Side-chain swaps in a minibinder against a peptidase M15A domain protein

The target is the Peptidase M15A C-terminal domain-containing protein from unclassified Candidatus Hydrogenedentes.

Target sequence: MAVVKNRNNVVLHTKVDGVLYGNFKLREFENAEGLAMVHPTLLEGLERTRRDLGAYYGKTVYVIITSAVRTEQDNERLAKQLGWTEDGGLVSRGSYHLNRFGGIAVDLIAKEAETGRVVAQKTVGKICRRYFDWVKDDYADGHVHVDNRFRGQQ

Starting binder sequence: QLFLYYLQFFDEDGKNEYNESVDDKVADAFLEADTAEEFMEKVQELFDAGEGDFANYTPDIDYDEDTGVVFIDASKK

Predicted starting complex, target first:
């Protein structure tokens, strides 16, 4: 498991079907403490999603990471605000955002590059379902959660 | 085999910097490699040959086999 605390402008590189992609920087996945973890299956899924959103709209669409890895401390802090799921809240003790899972989960939105217009949550969710094991696209704030809970643990 | 990499550059003071020619050639090696191990060998060969700006850096190349991440730190000599 690669763990990086450096906040520099490092580009993450992957191949999809023999083509080089580098649309995401490591810093985009950092938590407040400077920890970033990005599993290869997560990055591949994000690049495929970005490509397909661009094809769907016929224009460049950015995928914006709004949340990625969490430490146990961050998760506990969030649970104090939003409650644990066993108590009826929103925060899971087994969240796939937790660092022990190796960077397989993100929350994201998408925006048209030229206008900054936020792309519909349900459209983003539909495309993400092509490439991620689990997708939730019904959040009140409009983000989409994706994770690779099966392929990312093999 | 699915893997990803990142490459960082550090100047002689340990501060981040960027070197386009090294970055480009490492990306070429990535496109040519079929495995992380082949990629790491190609990158080490580039630094060992020391042509152009590769001569200016000491590499630290590591691979997390469990996650599939190759990380390369290029520190200015």

All structures and binding outcomes here are computed predictions, untested by experiment.

Given Val69→Ile, the first candidate is expected to bind better than the starting design, and it becomes the incumbent, the design on which further swaps are made. In the binder's third strand, valine grazes the target's Ala2 and Val38, while isoleucine grazes only Val38. A larger hydrophobic group may fill the space better, but these light contacts do not explain the gain.

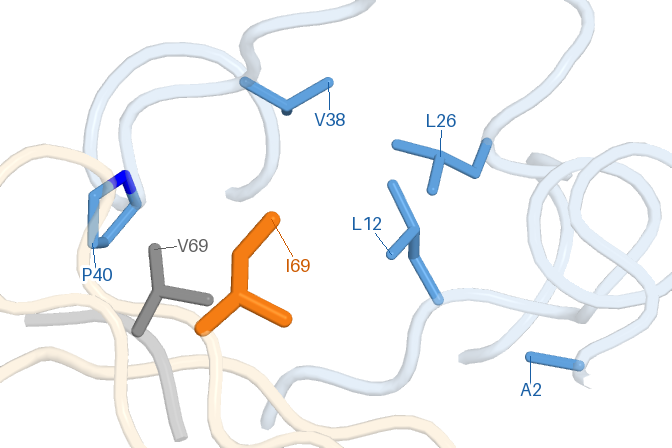
Val69→Ile, with the old side chain in gray, the new one in orange, and target residues including Ala2, Leu12 and Val38 in blue. The close-ups each come from a single predicted structure, whose polar contacts are dashed; a bond that most other predictions lack is treated as absent in the text.

With Asp73→His, predicted binding weakens. The aspartate, also in the third strand, forms a salt bridge with the target's Arg7, whereas histidine only brushes target Val3 and Lys5. Losing the charge pair probably costs more than is recovered by a new hydrogen bond from binder Gln8 to the backbone of target Asn6. Aspartate stays.

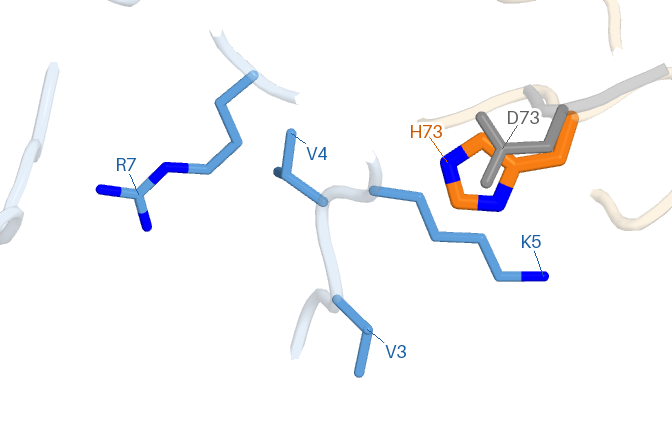
Asp73→His beside target Val3, Val4, Lys5 and Arg7.

For the Leu7→Ala candidate, the modelled strength of binding grows, and the swap is kept. Neither side chain at this first-strand position has a lasting contact with the target, but the neighboring binder Tyr6 gains packing against target Val4. The benefit is presumably indirect, perhaps a shift in how the strand sits.

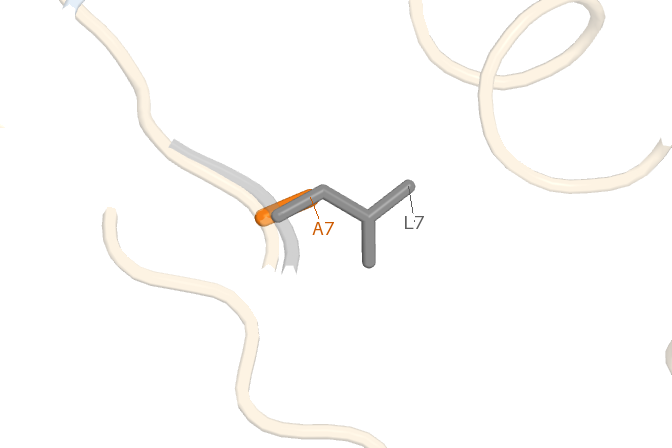
Leu7→Ala, with no target residue near enough to be drawn.

Carrying Tyr5→Ser, the binder is predicted to bind far more weakly than the incumbent, which stands. This first-strand tyrosine lies against the target's His13, and their backbones share a hydrogen bond. With serine, the binder cannot be placed reliably on the target. Serine has the same backbone groups, so the loss suggests that the ring helps hold the pairing in place.

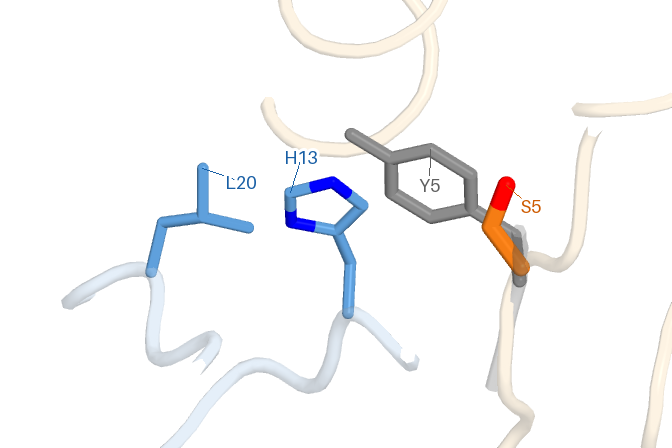
Tyr5→Ser with target His13 and Leu20.

When introduced into the binder's first strand, Leu4→Met improves computed binding, and this candidate becomes the incumbent. Leucine contacts the target's Thr14, Pro40 and Leu43. Methionine keeps the latter two and trades Thr14 for Val38 and His39. Its flexible, unbranched chain plausibly fits this largely nonpolar patch better. The gain comes even though binder Tyr6 loses contact with target Val4 and binder Asn16 loses a hydrogen bond to target Asn6.

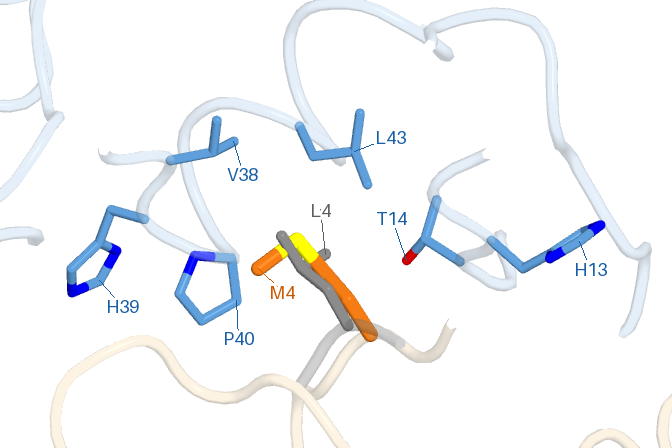
Leu4→Met among target Thr14, Val38, His39, Pro40 and Leu43.

Given Tyr5→Glu, the model expects greatly diminished binding, and tyrosine is retained. The packing and backbone pairing with target His13 give way to a complex with no dependable arrangement. A charged carboxylate is probably a poor substitute for a broad ring against the histidine.

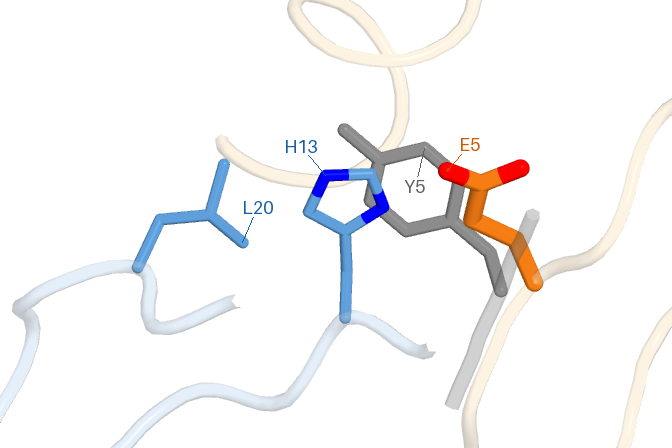
Tyr5→Glu with target His13 and Leu20.

With Tyr5→Thr, predicted binding weakens sharply, so the incumbent is unchanged. Again no trustworthy bound structure emerges in place of the pairing with target His13. Threonine generally favors strands, which suggests that strand preference cannot make up for the missing aromatic surface.

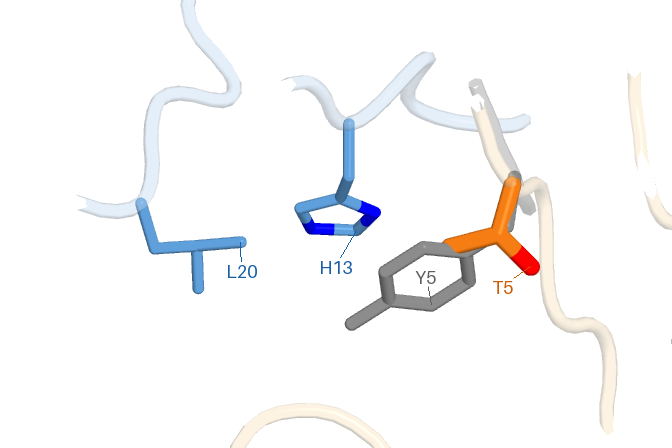
Tyr5→Thr, laid onto the earlier design's pose, with target His13 and Leu20.

For the Leu31→Tyr candidate, the computed strength of binding shrinks greatly, and the swap is dropped. Leucine, in the binder's first helix, rests against the target's Lys15 and Leu20 and makes a backbone hydrogen bond to Lys15. With tyrosine, the binder's placement becomes uncertain. The rigid, polar-tipped ring may be the wrong shape for the site, though there are no reliable contacts to confirm this.

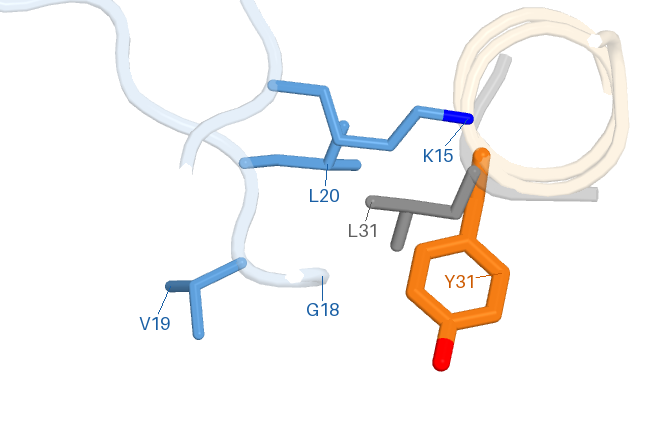
Leu31→Tyr near target Lys15, Gly18, Val19 and Leu20.

Carrying Gln8→Lys, the binder is impaired in predicted binding relative to the incumbent, so glutamine stays. Both side chains reach from the first strand to the target's Val10, and the contacts leave the difference unexplained. One possibility is that the added positive charge sits unfavorably near target Arg7.

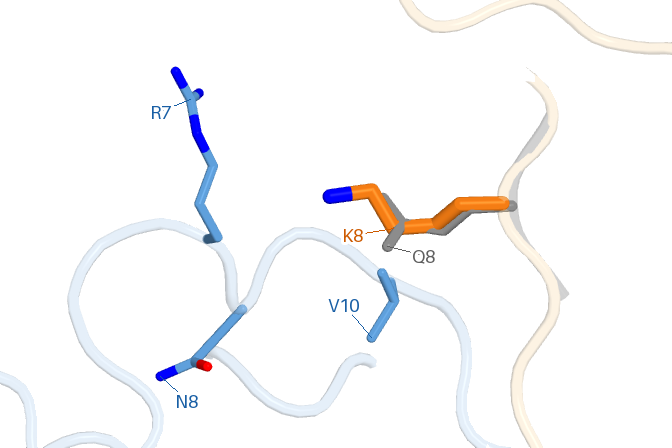
Gln8→Lys beside target Arg7, Asn8 and Val10.

When introduced into the first helix, Phe30→Glu severely impairs modelled binding and is not kept. Phenylalanine nestles among the target's His13, Thr14, Lys15 and Leu20, with a backbone hydrogen bond to Lys15. The glutamate candidate finds no well-defined position on the target. The likely cause is that it removes a broad nonpolar surface and puts a charge where shedding water is costly.

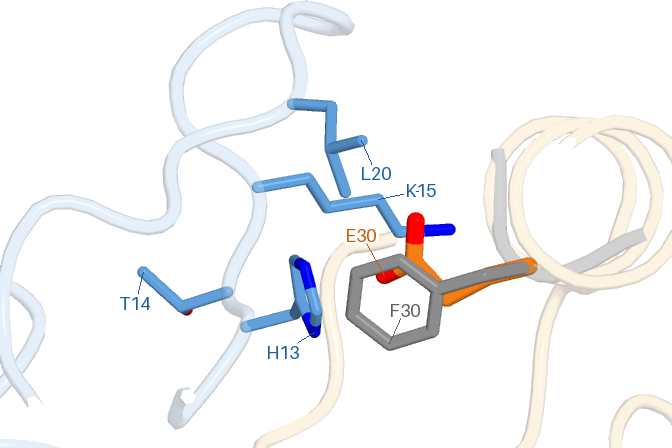
Phe30→Glu, laid onto the earlier design's pose, with target His13, Thr14, Lys15 and Leu20.

Given Tyr5→Arg, binding is expected to be much diminished, and the incumbent remains. Arginine is long and ends in a flat group, yet it too leaves the complex unresolved where tyrosine pairs with target His13. Since small polar, acidic and basic replacements all fare badly, the aromatic ring seems to be what matters.

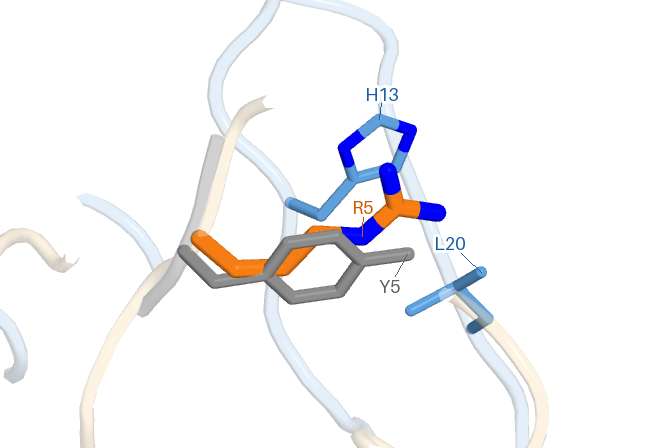
Tyr5→Arg with target His13 and Leu20.

With Leu31→Ala, computed binding falls steeply, so leucine is retained. Alanine still touches the target's Leu20, but both the packing and the backbone hydrogen bond with target Lys15 disappear. A methyl group appears too short to span the surface that leucine covers.

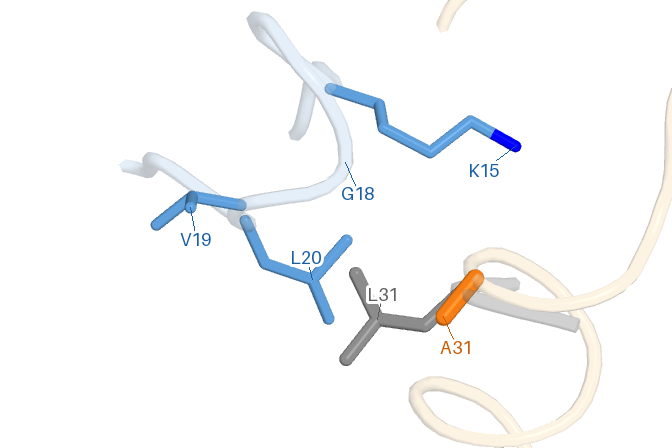
Leu31→Ala near target Lys15, Gly18, Val19 and Leu20.

For the Met4→Ser candidate, the predicted strength of binding shrinks, and methionine stays. Its close fit against target Val38, His39, Pro40 and Leu43 is replaced by glancing contacts with target His13, Pro40 and Leu43. Binder Thr67 picks up a contact with target Met37, apparently too little to compensate. The ranking of methionine over leucine, with serine also below methionine, suggests that this patch rewards nonpolar reach.

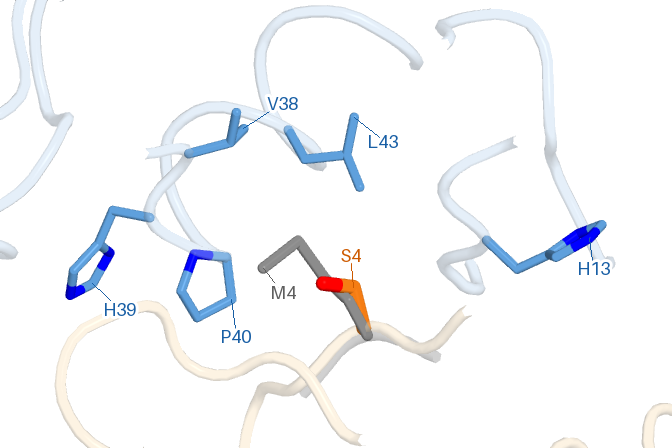
Met4→Ser among target His13, Val38, His39, Pro40 and Leu43.

Carrying Tyr6→Ala, the binder improves on the incumbent in modelled binding and takes its place. Alanine preserves this first-strand position's contact with the target's Val10. Elsewhere, binder Tyr5 gains a further backbone hydrogen bond to target His13, and binder Asp62 forms a salt bridge with target Arg7. Removing the bulky ring may let the binder's sheet settle more favorably against the target.

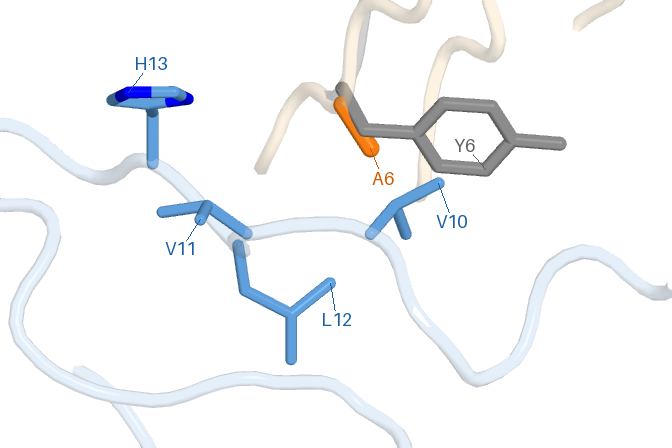
Tyr6→Ala alongside target Val10, Val11, Leu12 and His13.

When introduced into a binder loop, Ala33→Thr has essentially no effect on predicted binding and is not carried forward. Either residue makes a backbone hydrogen bond to the target's Lys15, which may explain the tolerance. Binder Leu31 loses its own backbone bond to that lysine, with no evident net cost.

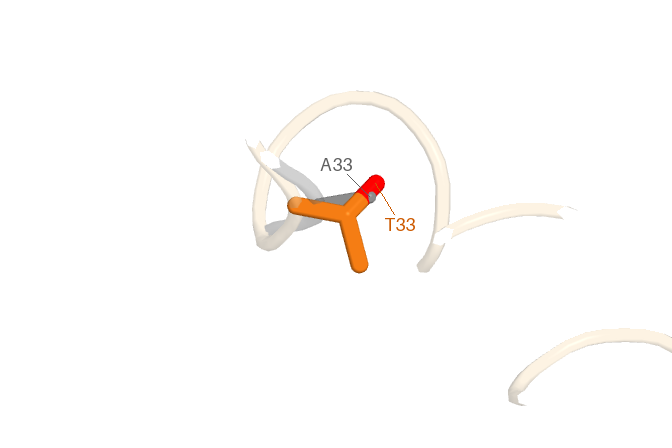
Ala33→Thr, with no target residue near enough to be drawn.

Given Ser75→Gly, the model expects about the same binding, and the incumbent keeps its serine. Both residues merely skim the target's Val3 from the third strand, so the hydroxyl probably contributes little to the interface.

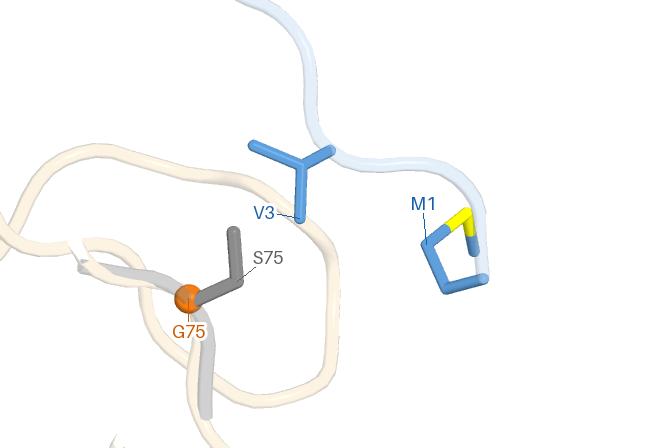
Ser75→Gly beside target Met1 and Val3.

With Leu31→Ala, now in the incumbent that carries Ala6, predicted binding again weakens greatly. Here leucine contacts the target's Lys15, Val19 and Leu20. Alanine keeps the backbone hydrogen bond to Lys15 but none of the packing, which points to lost side-chain contact as the cost common to both alanine candidates.

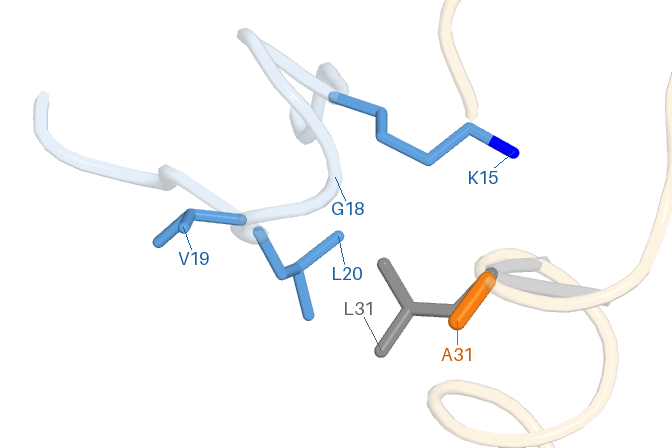
Leu31→Ala with target Lys15, Gly18, Val19 and Leu20.

For Leu31→Tyr in this same incumbent, the computed strength of binding shrinks by a wide margin, and leucine stays. This time tyrosine has a defined position. It keeps the backbone bond to target Lys15, lies against target Gly18, Val19 and Leu20, and hydrogen-bonds to the Leu20 backbone. Packing against Lys15 is lost, however, as it is with alanine. That loss may matter, although the contacts do not fully explain so large a drop.

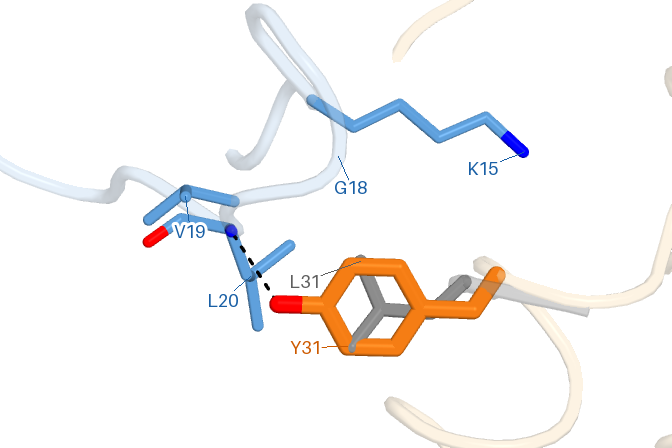
Leu31→Tyr with target Lys15, Gly18, Val19 and Leu20.

The best design overall combines Leu4→Met, Tyr6→Ala, Leu7→Ala and Val69→Ile. It is predicted to bind far better than the starting design, and its interface is modelled with confidence.

Final binder sequence: QLFMYAAQFFDEDGKNEYNESVDDKVADAFLEADTAEEFMEKVQELFDAGEGDFANYTPDIDYDEDTGIVFIDASKK

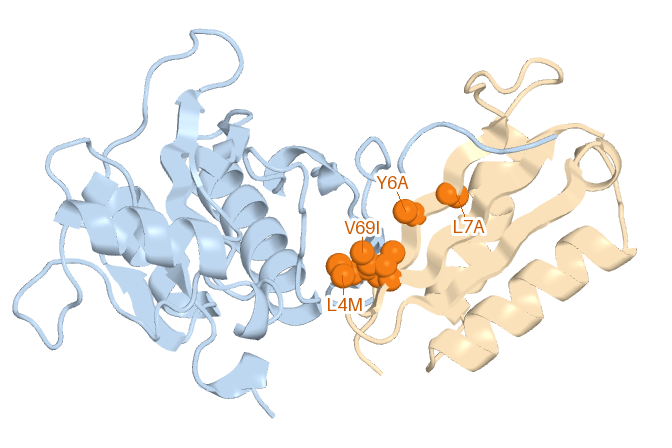
The whole final complex, with the target in pale blue, the binder in pale orange, and the side chains that differ from the start as orange spheres.

The predictions favor a binder anchored on the target's stretch from His13 to Leu20. Binder Tyr5 supplies a ring and backbone pairing at target His13, while binder Phe30 and Leu31 lay nonpolar side chains against target Lys15 and Leu20, supported by backbone hydrogen bonds to the lysine. At binder position 4, a long, flexible hydrophobic residue suits the target's Val38, Pro40 and Leu43. Isoleucine is preferred to valine at binder position 69, where it meets target Leu12 in the final complex. The acidic binder residues Asp62 and Asp73 complement target Arg7, and alanine does better than the original larger residues at binder positions 6 and 7.

On the binder, the predictions argue against small polar or charged replacements for Tyr5, an acid in place of Phe30, and either trimming Leu31 to alanine or enlarging it to tyrosine. Less severely, they disfavor serine at position 4, lysine at position 8, and giving up the salt bridge made by Asp73.